# Nanobody design against a SiaC family protein

The target is a SiaC family regulatory phosphoprotein domain-containing protein from Bacteroidota.

Target sequence, possibly a single domain: MSIEQTDTIDIITISPEGELVLTISDHLSWEEDEHLSLLEDKINTYLEFLEGEQLLEEYPAAKEHPLVINVALQFEPPEQAIHFLTQAMKVITDAGIGFHWRVVSDQ

Starting nanobody, numbered sequentially rather than by an antibody scheme: QVQLVESGGGLVQPRGSLRLSCAASGFTSRIILMSWYRQAPGKEREMVSTITVRSGSANYSDSVKGRFTISRDNAKNTVYLHMNSLKPEDTAVYYCNAATLRDEPWGQGTQVTVSS

All complexes here are computer models, and the binding outcomes are predicted from them, not measured.

1. T52I in CDR2 and L101E in CDR3 together make predicted affinity fall sharply. In the starting nanobody, Thr52 rests against target Ala95, and Leu101 sits among target Ile43, Phe84, Ala88 and Ile92. The candidate cannot be placed reliably, so its contacts are unknown. Putting a carboxylate in that hydrophobic patch is a likely cost, though neither replacement is tested alone.

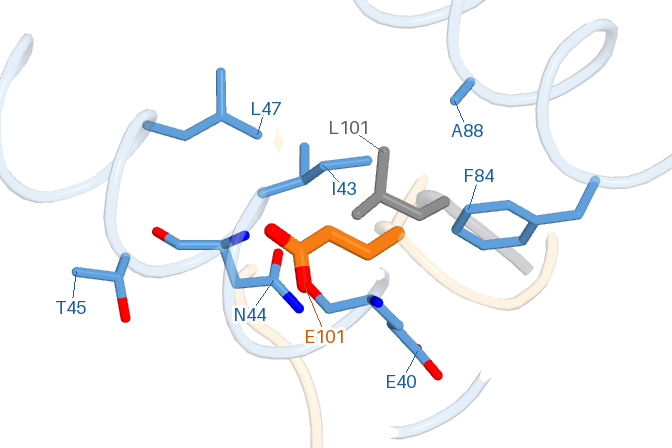
L101E laid onto the earlier design's pose, with the old side chain gray, the new one orange and target residues, including Ile43, Phe84 and Ala88, blue. Dashes in these pictures mark polar contacts in a single prediction; the text goes by what most predictions agree on, which may be fewer bonds.

2. T52P leaves predicted binding essentially unchanged. Proline meets target Ala95 as threonine does, which suggests that the threonine hydroxyl contributes little here. The starting nanobody remains the parent sequence, the best design so far, from which each candidate is made.

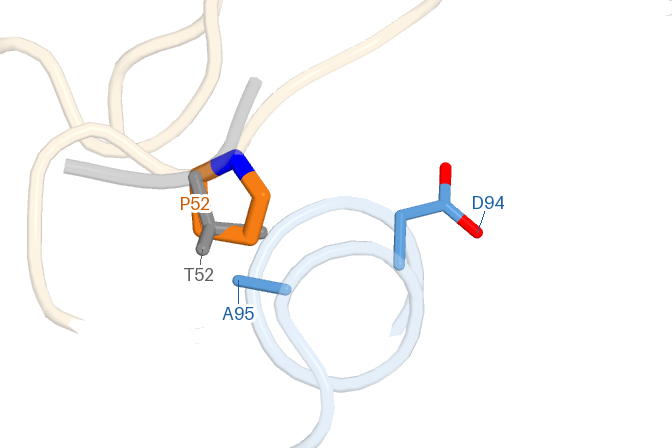
T52P beside target Asp94 and Ala95.

3. With A99R in CDR3, predicted affinity rises. Arginine keeps alanine's contact with target Val91 and adds a salt bridge to target Asp94. That charge pair apparently outweighs the loss of hydrogen bonds from binder Thr100 and Glu104 to target Gln87, and of binder Leu101's contact with target Phe84. This candidate becomes the parent sequence.

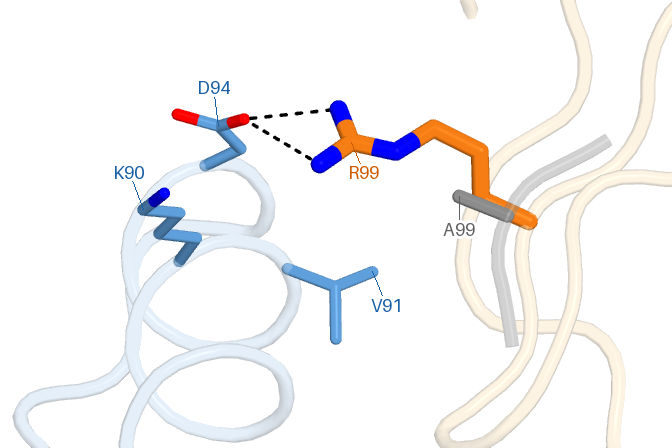
A99R with target Lys90, Val91 and Asp94.

4. R30F in CDR1, with R54I and S55R in CDR2, gives a better predicted binder. Position 30 trades a salt bridge to target Asp41 for packing against Leu47, Glu48 and Glu51 and a backbone hydrogen bond to Asn44. Where Arg54 touches only target Glu51, Ile54 also reaches Leu47, Leu50 and Ile97. Ser55 has no lasting contact, whereas Arg55 hydrogen-bonds to the target backbone at Ala62, Lys63 and His65 and leans on Leu67. Covering more nonpolar surface plausibly helps, but the credit cannot be divided. All three replacements carry forward.

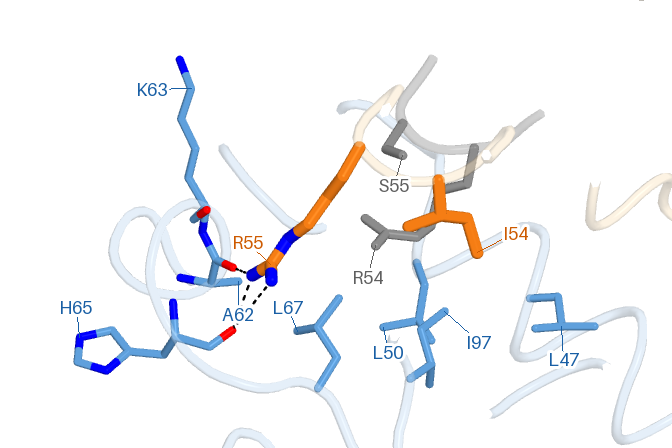
R54I and S55R among target Leu47, Leu50, Ala62, Lys63, His65, Leu67 and Ile97.

5. The candidate carrying T52H, V53Y and R99I ranks lower than the parent sequence. His52 still meets target Ala95, but Tyr53 only grazes target Glu51, which valine lies against. Ile99 keeps the contact with target Val91 and removes a positive charge near Lys90, while giving up the salt bridge to Asp94. Losing that bridge may account for part of the drop.

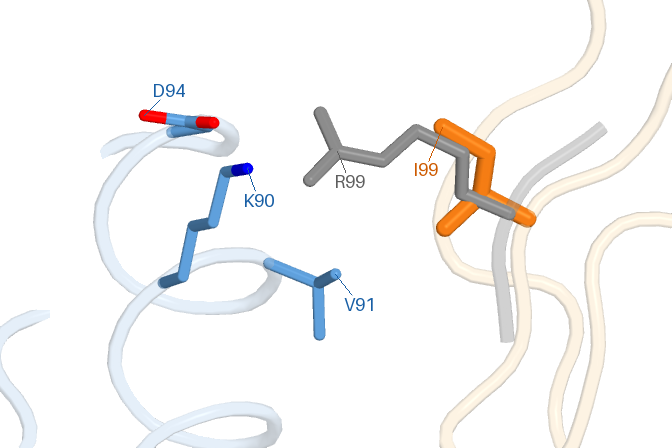
R99I near target Lys90, Val91 and Asp94.

6. Combining F30Y, L33D and I54M greatly reduces predicted binding. Tyr30 and Met54 preserve their predecessors' contacts, and tyrosine adds a hydrogen bond to target Glu51. In CDR1, however, Asp33 loses leucine's hold on target Asp94 and Ala95. Binder Arg99 also slips off target Val91, and binder Arg55 loses its bond to target Lys63. An acid placed near target Asp94 is the likeliest culprit, although it is not isolated.

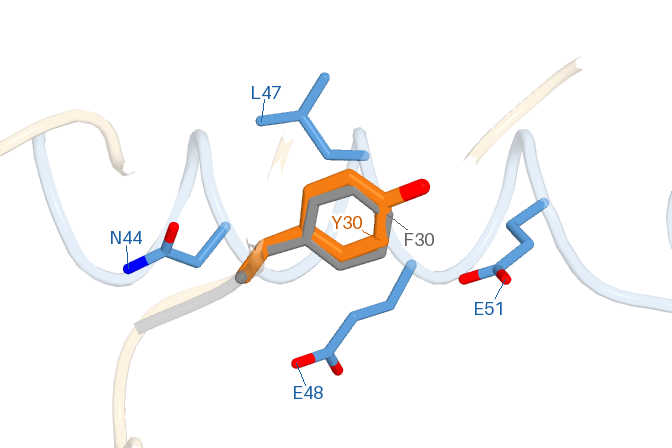
F30Y with target Asn44, Leu47, Glu48 and Glu51.

7. V53K with R55S makes a poorer predicted binder. Lys53 scarcely reaches target Glu51 and forms no salt bridge despite the opposite charge. Ser55 gives up arginine's hydrogen bonds to the target backbone and its contact with Leu67, probably because it is too short. New contacts from binder Asn74 to target Glu51 and binder Leu101 to target Glu40 evidently do not compensate.

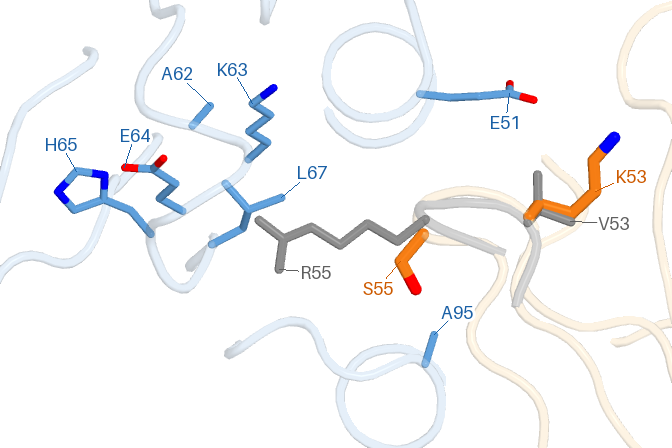
R55S and V53K with target Glu51, Ala62, Lys63, His65 and Leu67.

8. With I54F, R55M and T100V, the candidate ranks far worse. In the parent sequence, Ile54 and Arg55 are well engaged, while Thr100 only brushes target Val91. Modeling yields no dependable arrangement for the new complex, so contacts cannot explain the result. One possibility is that an aromatic ring fits poorly in the space isoleucine occupies.

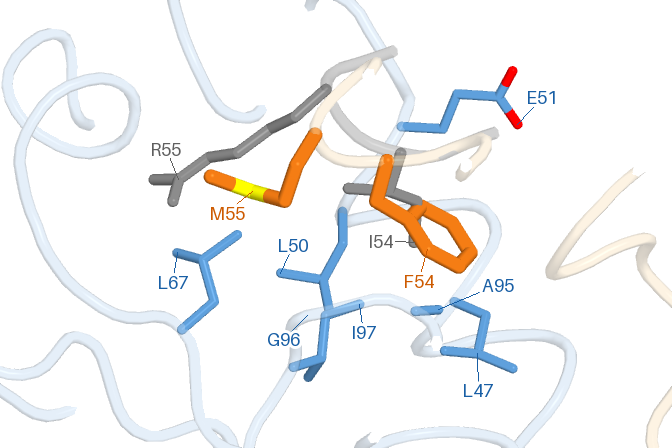
I54F and R55M with target Leu47, Leu50, Glu51, Leu67 and Ile97.

9. F30W and L101I lower predicted affinity. Trp30 lies against target Glu40 and Asn44, abandoning phenylalanine's place on Leu47, Glu48 and Glu51 and its backbone hydrogen bond. Ile101 retains target Ile43 and Ala88 but exchanges Ile92 for Phe84. Both replacements remain hydrophobic, so the loss probably reflects shape at one or both positions.

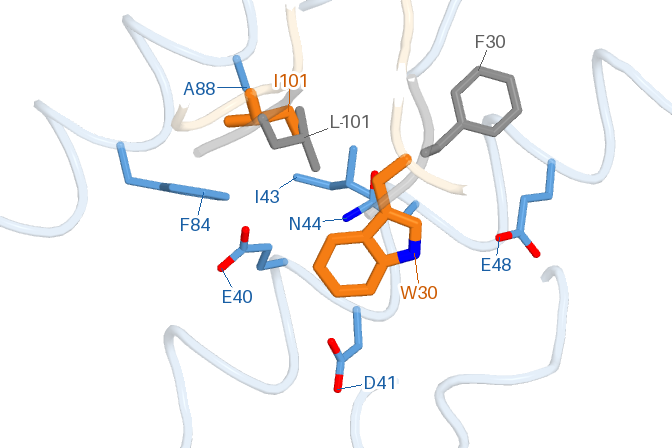
L101I and F30W with target Glu40, Ile43, Asn44, Phe84 and Ala88.

10. I54R alone causes a large fall in predicted affinity. Arginine leaves isoleucine's site on target Leu47, Leu50, Glu51 and Ile97 and touches Leu67 instead. The neighboring binder Arg55 loses target Leu67 and its bonds to Lys63 and His65. The largely nonpolar site appears ill suited to a long, charged side chain, which suggests that R54I contributes to the gain in candidate 4.

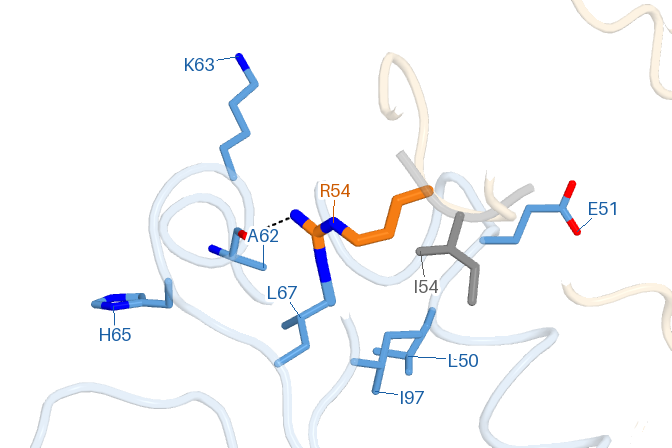
I54R with target Leu50, Glu51, Lys63, His65, Leu67 and Ile97.

11. With T52A and R55L, predicted binding is improved. Ala52 keeps threonine's contact with target Ala95. Leu55 gives up arginine's hydrogen bonds and its contact with target Leu67 to settle on the target loop at Gly96 and Ile97, while binder Val53 eases away from target Glu51. Nonpolar contact may be worth more here than hydrogen bonds that compete with water, though the smaller residue at 52 could also help. Both replacements enter the parent sequence.

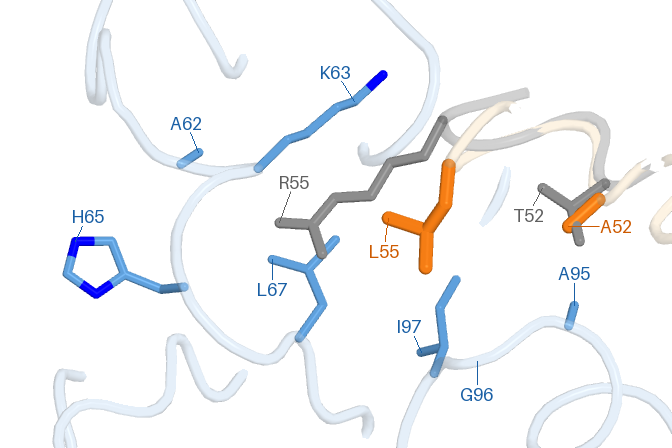
R55L and T52A with target Lys63, His65, Leu67, Ala95, Gly96 and Ile97.

12. A52P, V53I and L55F produce a much poorer predicted binder. Pro52 still touches target Ala95, and Ile53, like valine, hardly meets target Glu51. Phe55 moves from target Gly96 and Ile97 to the target's own Leu55, Leu56 and Leu67. In CDR1, Phe30 loses its backbone bond to target Asn44, and Ile32 loses target Ile92. The altered CDR2 may seat the nanobody differently, but no single replacement can be blamed.

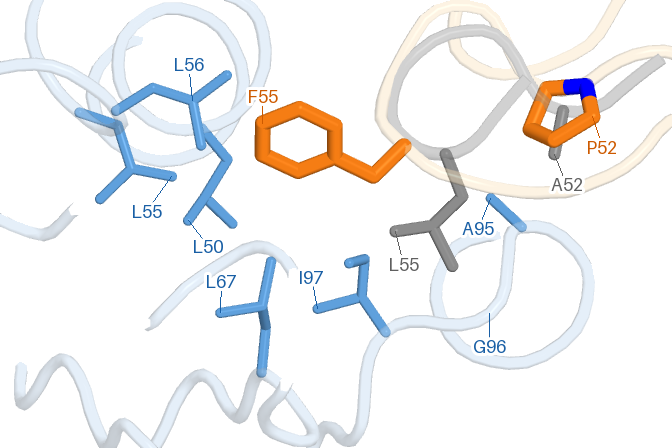
L55F and A52P with the target's Leu55, Leu56, Leu67, Ala95, Gly96 and Ile97.

13. The combination of I54Y, L55V and R99Q ranks far lower. Tyr54 lies along target Leu47, Glu48 and Glu51, losing Leu50, Ile97 and the backbone hydrogen bond that Ile54 now makes to target Lys63. Val55 retains only target Ile97, and Gln99 lacks the salt bridge to target Asp94. Binder Phe30 also loses target Leu47, Glu51 and its bond to Asn44, perhaps because tyrosine competes for the same surface.

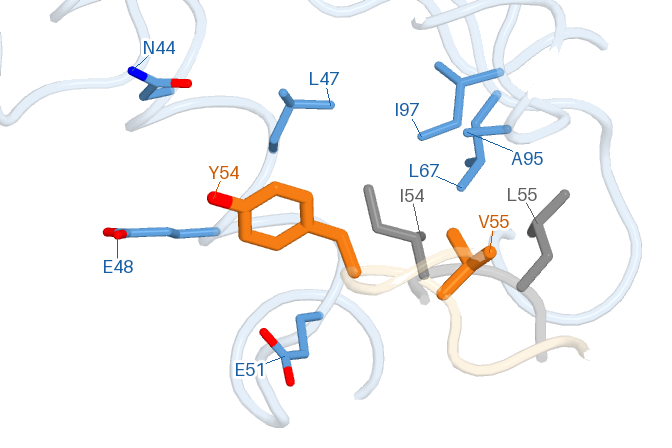
I54Y and L55V with target Leu47, Glu48, Glu51 and Ile97.

14. I54L by itself reduces predicted binding. Leucine still touches target Leu50, Glu51 and Ile97, but the contact with Leu47 and the backbone hydrogen bond to Lys63 disappear. Since the two side chains are isomers, the site seems to select for isoleucine's branching close to the backbone as well as for hydrophobicity.

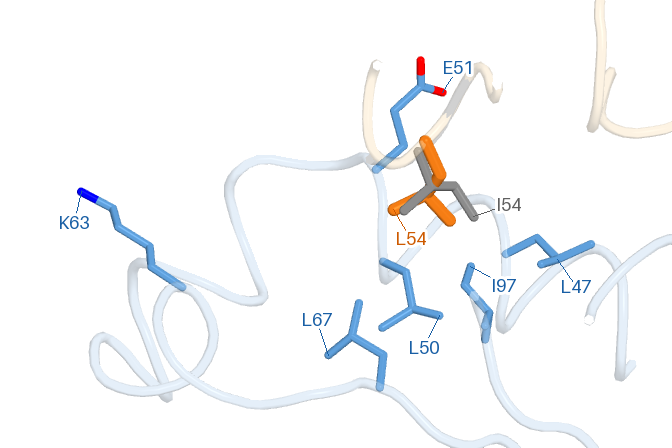
I54L with target Leu47, Leu50, Glu51, Lys63 and Ile97.

15. When S29D and F30R are made in CDR1, predicted affinity falls. Ser29 only skims target Glu40 and Asn44, and aspartate brings a like charge close to that glutamate. Arg30 forms salt bridges to target Glu48 and Glu51 and still touches Leu47, but loses the backbone bond to Asn44. Binder Ile32 also loses target Ile92. Repulsion, loss of the aromatic ring or both may outweigh the new charge pairs.

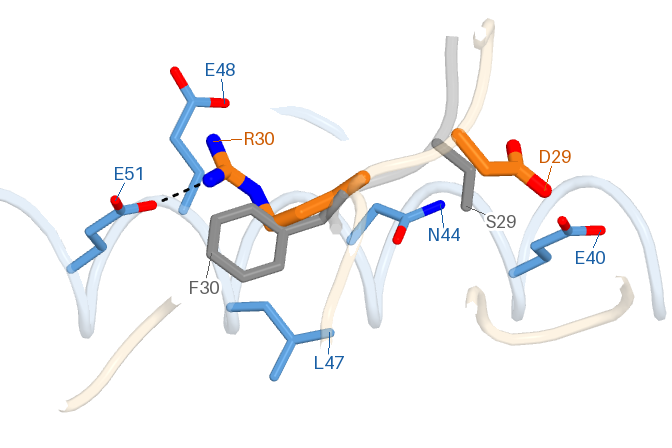
F30R and S29D with target Glu40, Asn44, Leu47, Glu48 and Glu51.

16. F30A paired with I54L ranks much worse than the parent sequence. Ala30 keeps the backbone bond to target Asn44 and the contact with Leu47, but no longer covers Glu48 or Glu51. Leu54 loses target Leu50 and the bond to Lys63. The drop is larger than for I54L alone, suggesting that the ring of binder Phe30 adds something its backbone cannot supply.

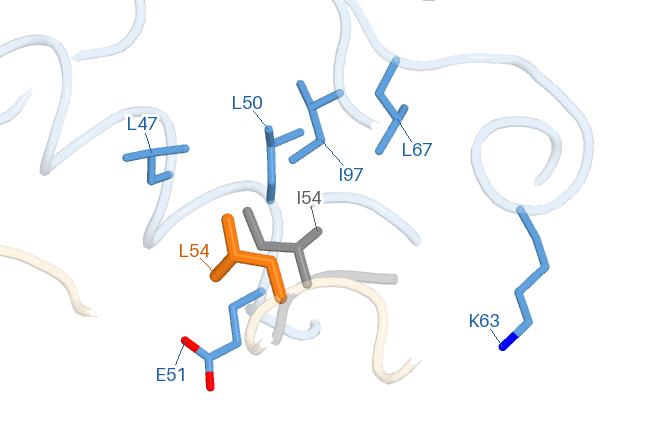
I54L among target Leu47, Leu50, Glu51, Lys63, Leu67 and Ile97.

17. S29Y ranks about level with the parent sequence and is not carried forward. Where serine makes only glancing contact, tyrosine hydrogen-bonds to target Glu40 and Asp41 and rests against Glu40 and Asn44. Binder Leu101 gains target Asn44, while binder Ile32 loses target Ile92. The new bonds may do little more than repay the cost of displacing water from the acids.

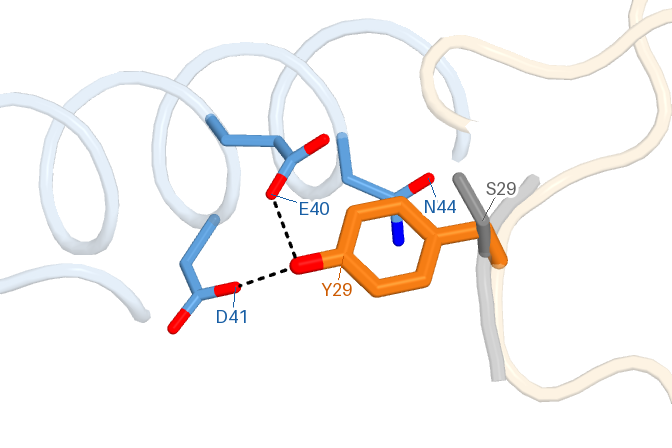
S29Y with target Glu40, Asp41 and Asn44.

The best design overall is candidate 11, a far better predicted binder than the starting nanobody, with a confidently modeled interface. It differs from the start by R30F, T52A, R54I, S55L and A99R.

Final sequence: QVQLVESGGGLVQPRGSLRLSCAASGFTSFIILMSWYRQAPGKEREMVSTIAVILGSANYSDSVKGRFTISRDNAKNTVYLHMNSLKPEDTAVYYCNARTLRDEPWGQGTQVTVSS

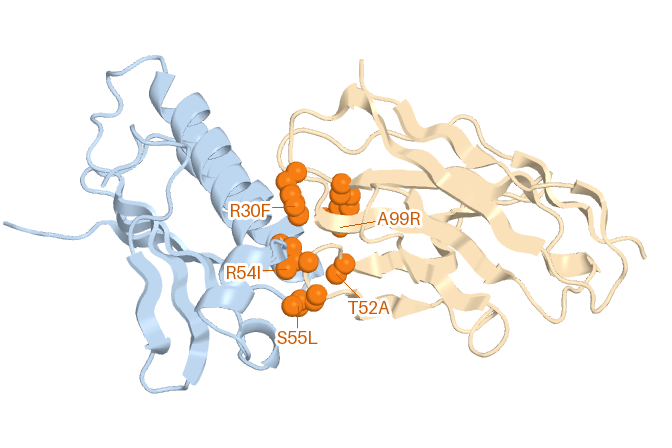
The whole final complex, with the target pale blue, the binder pale orange and side chains that differ from the start as orange spheres.

The predictions favor a binder that covers the target's nonpolar surface around Leu47, Leu50, Val91, Ile92 and Ile97 with closely fitting hydrophobic side chains. The clearest preference is at binder position 54, where isoleucine outranks both leucine and arginine in single replacements. Position 30 appears best served by phenylalanine lying across target Leu47, Glu48 and Glu51. Evidence from combined replacements supports leucine at binder positions 33, 55 and 101, with a small residue at 52. Binder Ile32, never varied, bridges target Leu47, Val91 and Ile92.

Around this core, the models favor arginines paired with target acids. Binder Arg99, facing target Asp94, improves predicted binding on its own. Binder Arg102 and framework Arg72 pair with target Glu40 and Glu51 respectively, though neither is tested by replacement.

The predictions argue against arginine at binder position 54 and, less directly, against acids at 29, 33 or 101, aromatic rings at 54 or 55, and alanine, arginine or tryptophan at 30. Extra hydrogen bonds or salt bridges do not reliably raise predicted affinity, so preserving the fit of the hydrophobic core appears to come first.